An arginine on an exposed loop marked this site on serine acetyltransferase from Curtobacterium, offering a long, positively charged side chain and a backbone open to hydrogen bonding. Around it lay small hydrophobic residues, histidines and glutamates. The binder was an antibody Fv.

Target sequence: MEIPAHVEIGSGLQVMHRGFGVVLHPRTVIGNNVTIYHGVTIGRGDVWVPEVASALGGFVIHDDAIICAGAKIICARGSLTIGEGAIVGANAVVTKSVPAGEIWAGCPARRIGTR

Starting design: VH: EVQLVESGGGLVQPGGSLRLSCAASGFTLEYAVIHWVRQAPGKGLEWVAYIYTYTGVTDYADSVKGRFTISADTSKNTAYLQMNSLRAEDTAVYYCSREDRDSYDPYAMDYWGQGTLVTVSS VL: DIQMTQSPSSLSASVGDRVTITCRASQAIYKFFAWYQQKPGKAPKLLIYAADKLQSGVPSRFSGSGSGTDFTLTISSLQPEDFATYYCQSTLDLPTFGQGTKVEIK

Computed backbone of the complex, before any changes:
Amino acid sequence: MEIPAHVEIGSGLQVMHRGFGVVLHPRTVIGNNVTIYHGVTIGRGDVWVPEVASALGGFVIHDDAIICAGAKIICARGSLTIGEGAIVGANAVVTKSVPAGEIWAGCPARRIGTR
Amino acid sequence: EVQLVESGGGLVQPGGSLRLSCAASGFTLEYAVIHWVRQAPGKGLEWVAYIYTYTGVTDYADSVKGRFTISADTSKNTAYLQMNSLRAEDTAVYYCSREDRDSYDPYAMDYWGQGTLVTVSS
Amino acid sequence: DIQMTQSPSSLSASVGDRVTITCRASQAIYKFFAWYQQKPGKAPKLLIYAADKLQSGVPSRFSGSGSGTDFTLTISSLQPEDFATYYCQSTLDLPTFGQGTKVEIK
């Protein structure tokens, strides 16, 4: 599990399977009681742009969110937010903010339900 | 020494157009993020637009979407705000500002110009 | 959009007073937050970024605290040059400013 020093993390983070293969972008903020499974990637979508020039603002994983195994949370511009209590399904490719309480899955990820 | 100097403000009638300039010195616009922020007389600050100059990515406040266009010319080290279909409520001092991008900390606007006044009046 | 609500809208204080200004975000913005000072006829000046980090050149009497939704700017001993209007700002998503807090001489 690679967590850059800059990542802000709230209380009660649950890291499943010792966070094997988890990689977080430095501009990531994690709220309280978030669950992150193995193989999750949070990263830039604009990888050909120098980091200093990236339009990425950051990532916010709100309280009680669950990020399932192998999910890819990718943002090329602005910020991407996983809402309070939202669930990102296994191996989902998320490129847009997920509203609070919603369940998103697939590639590209889309809403499949509510929690 | 980082400086931003706005120009191009003035008196314009409703429905008119005006182009503001933001001349930068002491740093290059090549990798910069430039904002326009306005302040109506006696009122607070209102964000207007930004540009990520390297990628050309822009965004706008809802109040100006479709009427204002932000751009930059890195060869002149200058950003612009093209304002069309001006309304009385667009009357304000317009500031340009730079976003500090030196760290992974949440960004903030670390340098501001002195502002240029735009008055939209019949 | 994220709404930023400052409190109070104005206050009167004397030189040497401890001054506290608060700002509340309509949703959690964690440390995506800044404070600015503006004197009449002048551009805003950055005081605090990332909620609690002091900008270079800003006197140590200024401090910021908070994360999530509730943020505070404190001036530990008010000086004559500190009479100004103070704005908070969310930097999560599109920038959003609070309505301002005017600090006046008593």
């Amino acid at each position: 599990m690679e967590i850059p020093a800059h990542v802000e993390i709230g209380s009660g983070l649950q890291v499943m399977h010792r966070g094997f293969g988890v990689v977080l972008h430095p501009r990531t903020v994690i709220g309280n009681n978030v669950t992150i499974y193995h193989g999750v990637t949070i990263g830039r979508g604009d990888v050909w742009v120098p980091e200093v020039a990236s339009a990425l603002g950051g990532f916010v994983i709100h309280d009680d969110a669950i990020i399932c195994a192998g999910a890819k949370i990718i943002c090329a511009r602005g910020s991407l937010t996983i809402g309070e209590g939202a669930i990102v399904g296994a191996n989902a490719v998320v490129t847009k903010s997920v509203p609070a309480g919603e369940i998103w899955a697939g590639c590209p990820a889309r809403r499949i339900g509510t929690r | 020494e980082v400086q931003l100097v706005e120009s191009g403000g003035g008196l314009v009638q409703p429905g008119g157009s005006l182009r503001l300039s933001c001349a930068a010195s002491g740093f290059t616009l090549e990798y910069a993020v430039i904002h326009w922020v306005r302040q109506a007389p006696g009122k607070g600050l209102e964000w207007v637009a930004y540009i990520y100059t390297y990628t050309g990515v822009t965004d706008y406040a809802d109040s100006v979407k479709g009427r204002f266009t932000i751009s930059a010319d890195t060869s002149k080290n200058t950003a612009y705000l093209q304002m069309n279909s001006l309304r009385a409520e667009d009357t304000a001092v317009y500031y340009c500002s730079r976003e500090d991008r030196d760290s992974y900390d949440p960004y903030a606007m670390d340098y501001w110009g002195q502002g240029t006044l735009v008055t939209v009046s019949s | 959009d994220i709404q930023m609500t400052q409190s109070p809208s104005s206050l009167s204080a004397s030189v040497g007073d401890r001054v506290t200004i608060t700002c509340r975000a309509s949703q959690a913005i964690y440390k995506f937050f800044a404070w600015y000072q503006q004197k009449p006829g002048k551009a805003p000046k950055l005081l605090i970024y990332a909620a609690d980090k002091l900008q270079s050149g800003v006197p140590s009497r200024f401090s910021g605290s908070g994360s999530g939704t509730d943020f505070t700017l404190t001036i530990s001993s008010l000086q004559p040059e500190d009479f100004a209007t103070y704005y908070c700002q969310s930097t999560l998503d599109l920038p959003t400013f609070g309505q301002g807090t005017k600090v006046e001489i008593k």

All structures and binding outcomes here were estimated by computation, and none was measured. Binder residues carry H: for the heavy chain or L: for the light chain, while target residues have no prefix. Numbering runs sequentially along each chain and follows no antibody convention.

In the starting model, CDR-H3 met that arginine, Arg27. The other heavy-chain loops covered the stretch from Val49 to Ala55, which includes a short helix, and the light chain lay over the strand residues Val29 and Val60.

## Variant 1: three aromatics and a serine

The first variant combined H:Tyr31Arg + H:Ser103Trp + L:Tyr30Val + L:Phe32Leu. H:Tyr31 had rested on Val52 and Ala53, and the backbone of H:Ser103 had hydrogen-bonded to Arg27. Both light-chain rings had covered Val29 and Val60, with L:Tyr30 also touching Gly31 and hydrogen-bonding to His62.

Computed binding went down sharply against the starting design, and no reliable pose emerged. Stripping three rings from largely nonpolar patches may have cost too much surface, although the effects of the four replacements could not be separated.

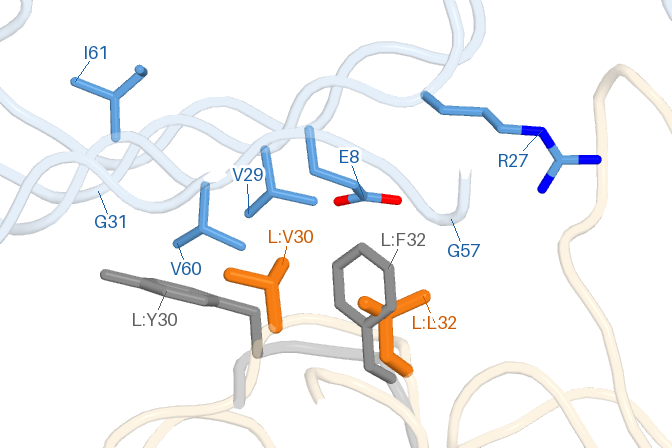
L:Tyr30Val + L:Phe32Leu laid onto the earlier pose near Val29 and Val60, with old side chains gray, new ones orange and target residues blue. Only one of the repeated predictions is pictured each time, with dashes for its possible hydrogen bonds; the text follows the consensus of the predictions, so the two can differ.

## Variant 2: heavy position 54

H:Tyr54Ile replaced a CDR-H2 ring that lay against Val49, Pro50 and Ala53. Predicted affinity was far lower, and the model could not place the antibody with confidence. Hydrophobicity alone apparently did not suffice. A flat ring can stack against proline and span its neighbours, which a short, branched isoleucine probably could not do.

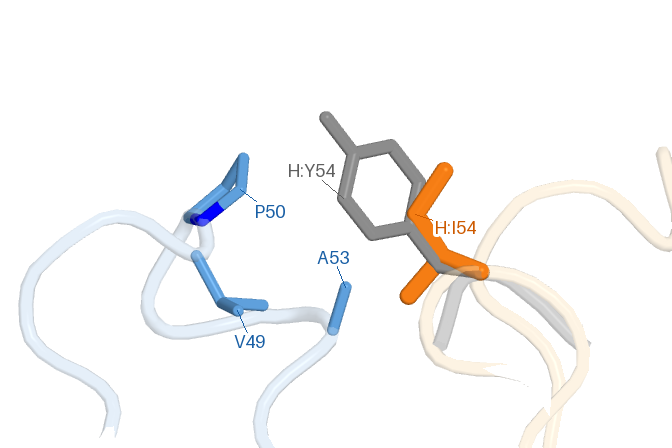
H:Tyr54Ile laid onto the earlier pose beside Val49, Pro50 and Ala53.

## Variant 3: positions in three loops

Next came H:Tyr54Asn + H:Tyr104Asp + H:Asp105Leu + L:Lys31Arg. H:Tyr54 had covered the Pro50 patch, while H:Tyr104 had touched His6, Pro26 and Arg27 and hydrogen-bonded to Glu51. H:Asp105 had made hydrogen bonds to His6 and, through its backbone, to Arg27. L:Lys31 had lain against Glu8.

This variant was much less likely to bind, by the model, and its pose was uncertain. Two rings were lost and a carboxylate may have been brought near Glu51, any of which could have contributed.

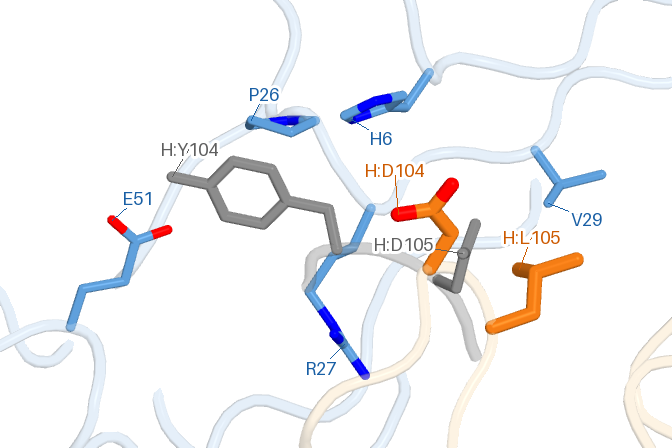
H:Tyr104Asp + H:Asp105Leu with His6, Pro26, Arg27, Val29 and Glu51.

## Variant 4: heavy position 105

H:Asp105Gln changed only the aspartate bonded to His6 and Arg27. Computed binding fell steeply, leaving no trustworthy pose. Glutamine can still form hydrogen bonds, but it is longer and uncharged. The loop may have needed a short side chain to meet His6, or a negative charge near Arg27.

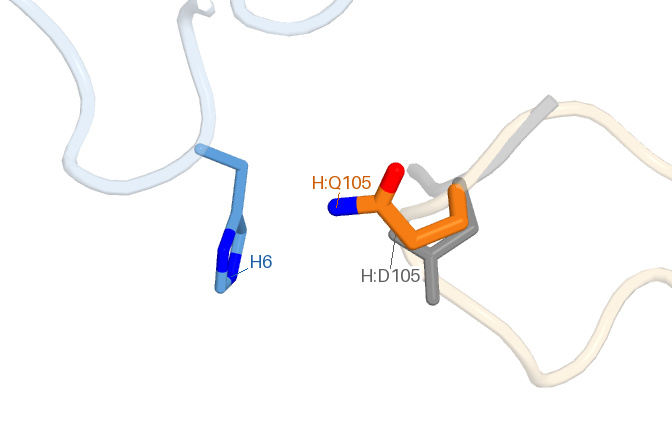
H:Asp105Gln beside His6.

## Variant 5: light position 32

L:Phe32Leu, part of the first variant, was now tested alone on the ring that touched Val29 and Val60. Predicted affinity was about the same, and the starting design was retained.

Leucine kept the contact with Val29 but lost Val60, while L:Tyr30 gained a hydrogen bond to the backbone of Asp63. A smaller hydrophobic group thus seemed adequate here, and this replacement alone was unlikely to explain the first variant's decline.

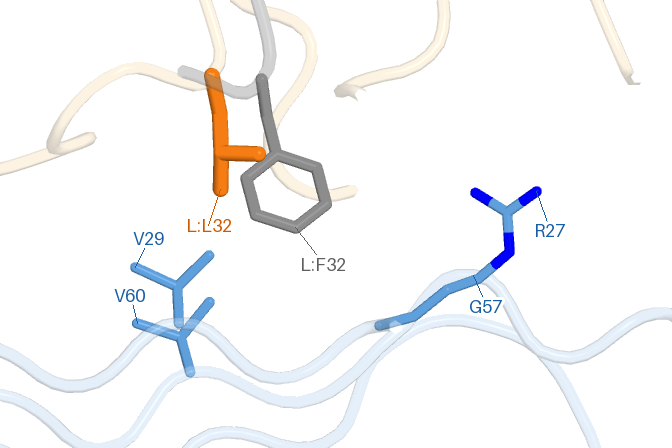
L:Phe32Leu among Arg27, Val29, Gly57 and Val60.

## Variant 6: light position 31

L:Lys31His altered the lysine lying against Glu8. Computed binding went down, and the pose became unreliable. Histidine is shorter and mostly neutral, so it probably made a poorer partner for the glutamate.

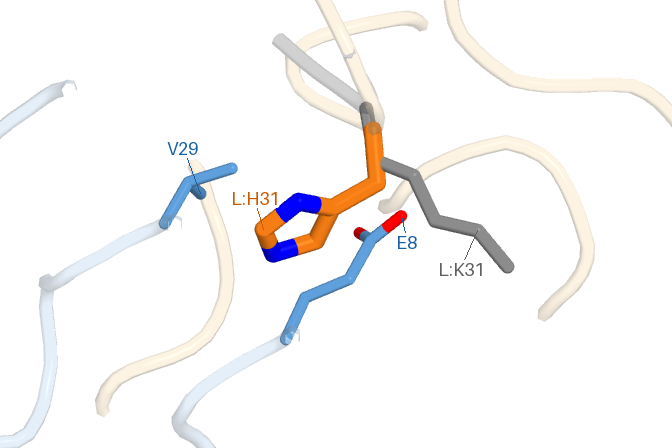
L:Lys31His near Glu8 and Val29.

## Variant 7: three tyrosines and an alanine

In H:Tyr31Phe + H:Tyr52Lys + H:Tyr104Arg + L:Ala28Phe, the original tyrosines had covered Val52 and Ala53, Ser54 and Ala55, and the surface around Pro26, respectively. L:Ala28 had only grazed His62.

The model found this variant far less likely to bind and settled on no dependable pose. Flexible cations were plausibly poor substitutes for rings, particularly next to Arg27, but no single replacement could be blamed.

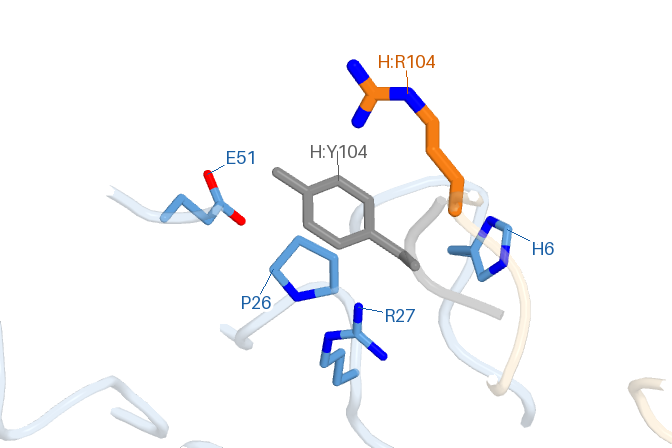
H:Tyr104Arg laid onto the earlier pose among His6, Pro26, Arg27 and Glu51.

## Variant 8: light position 93

L:Asp93Tyr involved a CDR-L3 residue whose backbone hydrogen-bonded to Ser79. Predicted affinity was much lower, with no convincing placement of the antibody. A backbone bond could in principle have survived, so the contact did not explain the result. The aspartate may have helped to shape its loop.

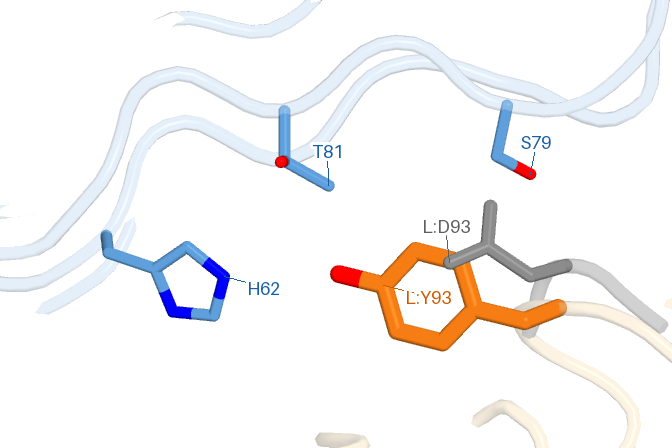
L:Asp93Tyr near His62, Ser79 and Thr81.

## Variant 9: heavy loops and CDR-L3

H:Tyr54Met + H:Tyr104Gln + H:Asp105Ser + L:Asp93Thr revisited the two rings on Pro50 and Pro26 and the two aspartates bonded to His6 and Ser79. Computed binding dropped a long way, and the pose was again unresolved. The outcome agreed with the single replacements at H:54, H:105 and L:93, without revealing which loss mattered most.

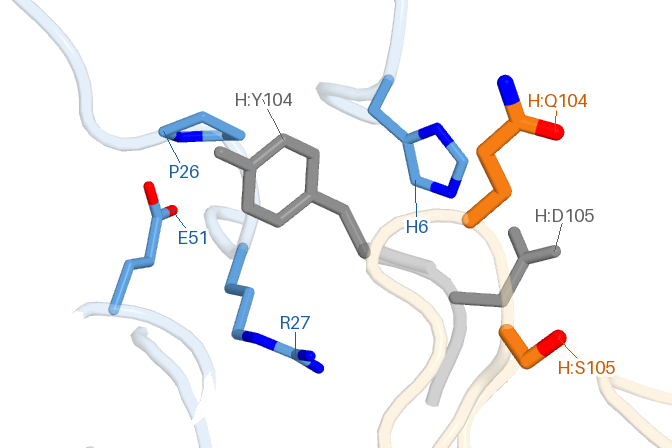
H:Tyr104Gln + H:Asp105Ser laid onto the earlier pose near His6, Pro26, Arg27 and Glu51.

## Variant 10: light position 51

L:Ala51Lys changed a CDR-L2 residue that had no consistent contact with the target. Computed binding went up greatly, and this variant became the best design so far.

The lysine formed a salt bridge with Glu8. Elsewhere, H:Asp59 paired with Arg77, L:Phe32 reached Gly58 and L:Leu92 reached Ser79. H:Arg101 no longer sat close to the like-charged Arg27, and H:Tyr104 stopped packing against that residue. The new charge pair probably anchored the light chain and let the whole interface settle differently.

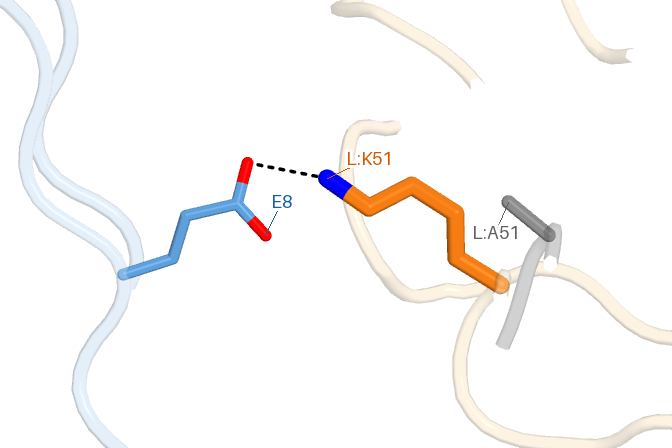
L:Ala51Lys beside Glu8.

## Variant 11: around Arg27

H:Tyr104Asp + H:Asp105Ser + H:Tyr107Arg + L:Lys31Pro was built on the L:Lys51 design. There H:Tyr104 touched His6, Pro26 and Glu51, with a backbone bond to Arg27, and H:Asp105 only brushed His6 and Arg27. H:Tyr107 packed against Arg27 and hydrogen-bonded to it. L:Lys31 touched Glu8 and Val29 and bonded to the His6 backbone.

Predicted affinity was far lower. H:Asp104 made no lasting contact, H:Ser105 skimmed Arg27, and L:Pro31 hardly reached His6. H:Arg107 bonded to the Leu56 backbone but set its positive charge against Arg27. Despite a few new light-chain contacts, L:Tyr30 lost Val29, Val60 and its bond to His62. Lost packing and charge repulsion probably acted together.

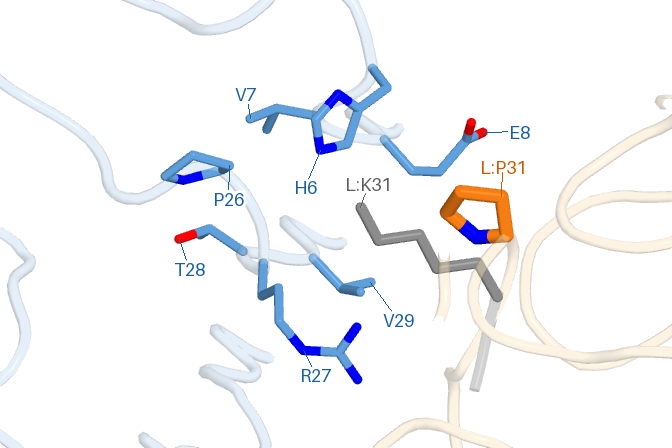
L:Lys31Pro near His6, Glu8, Arg27 and Val29.

## Variant 12: CDR-H3 and CDR-L1

The replacements were H:Arg101Ser + H:Asp105Trp + H:Tyr107Glu + L:Lys31Leu. H:Arg101 had touched Val52 and hydrogen-bonded to the backbones of Val52 and Ser54. The other three had held the contacts with His6, Glu8, Arg27 and Val29 just described.

By the model, binding was far less likely, and no pose was credible. Serine probably could not reach those backbone groups, and leucine offered Glu8 no charge. Any attraction between H:Glu107 and Arg27 was evidently too little to compensate.

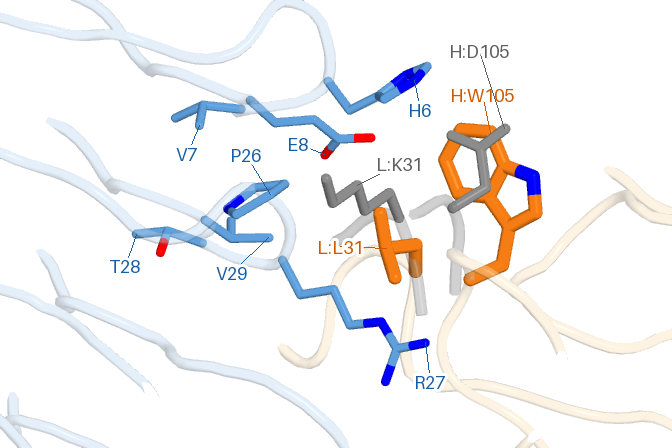
L:Lys31Leu + H:Asp105Trp near His6, Glu8, Pro26, Arg27 and Val29.

## Variant 13: heavy position 53

H:Thr53Val exchanged a hydroxyl for a methyl group at a residue with no regular target contact. Computed binding was essentially unchanged, so the L:Lys51 design remained the best design so far. Valine also stayed clear of the target, and its similar shape probably left CDR-H2 undisturbed.

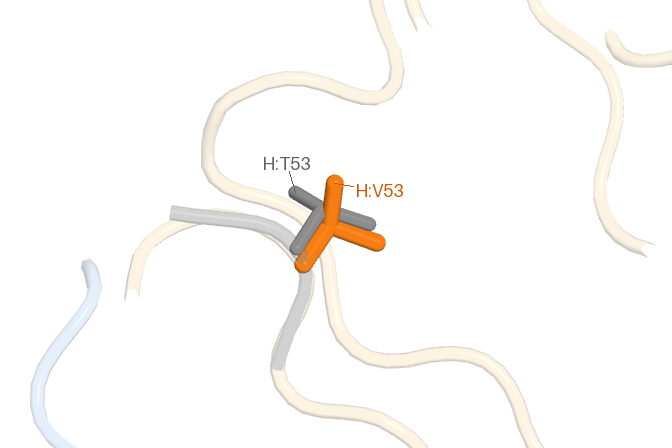
H:Thr53Val, with no target residue near enough to draw.

## Variant 14: heavy position 101 and others

H:Thr53Val + H:Glu99Thr + H:Arg101Lys + H:Ala108Gly altered three residues without steady target contacts and the arginine bonded to the Val52 and Ser54 backbones. Predicted affinity was higher, and all four replacements were carried forward.

H:Lys101 still touched Val52 and now bonded to the backbones of Ser54 and Leu56, though it lay near the positive Arg27. H:Tyr104 regained its packing on Arg27 as H:Tyr107 lost it. The other three new residues remained out of contact. Since H:Thr53Val had been neutral alone, a refitting of CDR-H3 was the likelier cause, but the lysine could not be credited individually.

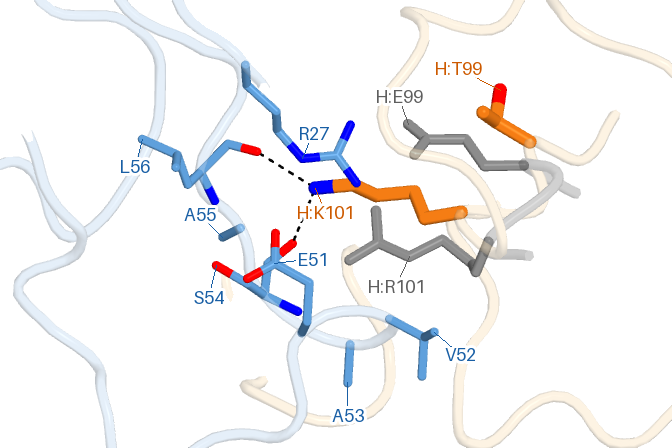
H:Arg101Lys + H:Glu99Thr with Arg27 and the stretch from Glu51 to Leu56.

## Variant 15: across the heavy loops

In H:Leu29Phe + H:Val33Ala + H:Thr58Tyr + H:Asp102Ser, the first two positions had no stable contact with the target. The backbone of H:Thr58 had hydrogen-bonded to Arg77, and H:Asp102 had just grazed Val52.

Computed binding went up again, and the set was kept. None of the new residues touched the target consistently, so contacts did not account for the gain. An indirect effect on loop shape was possible.

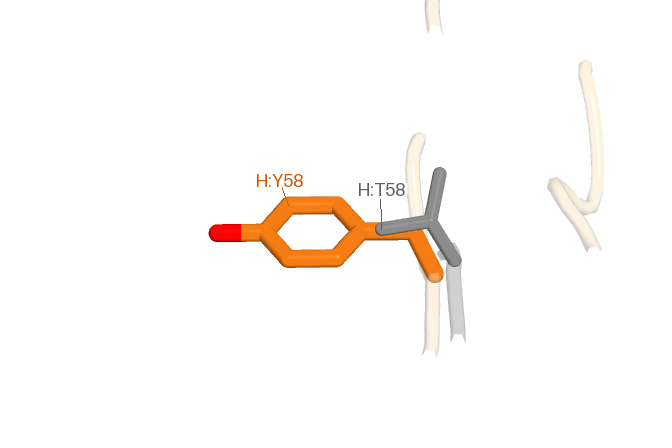
H:Thr58Tyr, with no target residue near enough to draw.

## What the site favored

Variant 15 was the best overall, combining the replacements of variants 10, 14 and 15. Its interface was modelled with confidence, and its predicted affinity was far higher than at the start.

Final design: VH: EVQLVESGGGLVQPGGSLRLSCAASGFTFEYAAIHWVRQAPGKGLEWVAYIYVYTGVYDYADSVKGRFTISADTSKNTAYLQMNSLRAEDTAVYYCSRTDKSSYDPYGMDYWGQGTLVTVSS VL: DIQMTQSPSSLSASVGDRVTITCRASQAIYKFFAWYQQKPGKAPKLLIYAKDKLQSGVPSRFSGSGSGTDFTLTISSLQPEDFATYYCQSTLDLPTFGQGTKVEIK

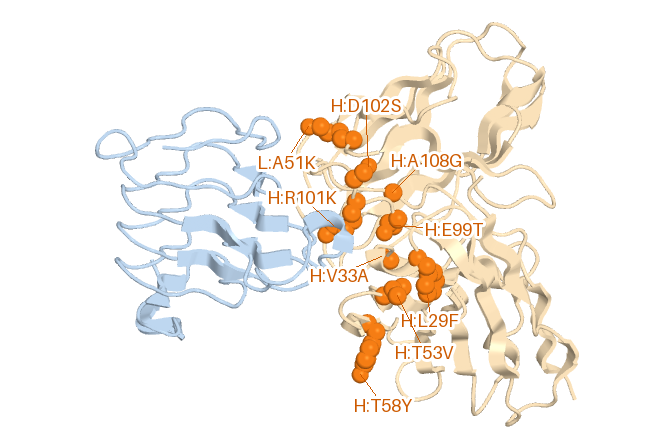
The final complex, with the target pale blue, the binder pale orange and side chains that differ from the start as orange spheres.

The predictions most clearly favored long, positive side chains around Glu8, with L:Lys51 forming the salt bridge and L:Lys31 alongside. They also favored an aromatic ring at H:54 over Val49 and Pro50. Tyrosines at H:31, H:52, H:104 and L:30 carried much of the remaining surface, although none was replaced alone. L:32 accepted either phenylalanine or leucine against Val29. At H:101, a long cationic hydrogen-bond donor suited the backbone around Ser54, while the CDR-H3 backbone held Arg27.

The model disfavored giving up the aspartate at L:93 or H:105, even though the latter was no longer a main contact in the final pose. It also argued against removing the charge at L:31 and, less certainly, against trading interface rings for polar or charged side chains, especially cations at H:104 or H:107 beside Arg27.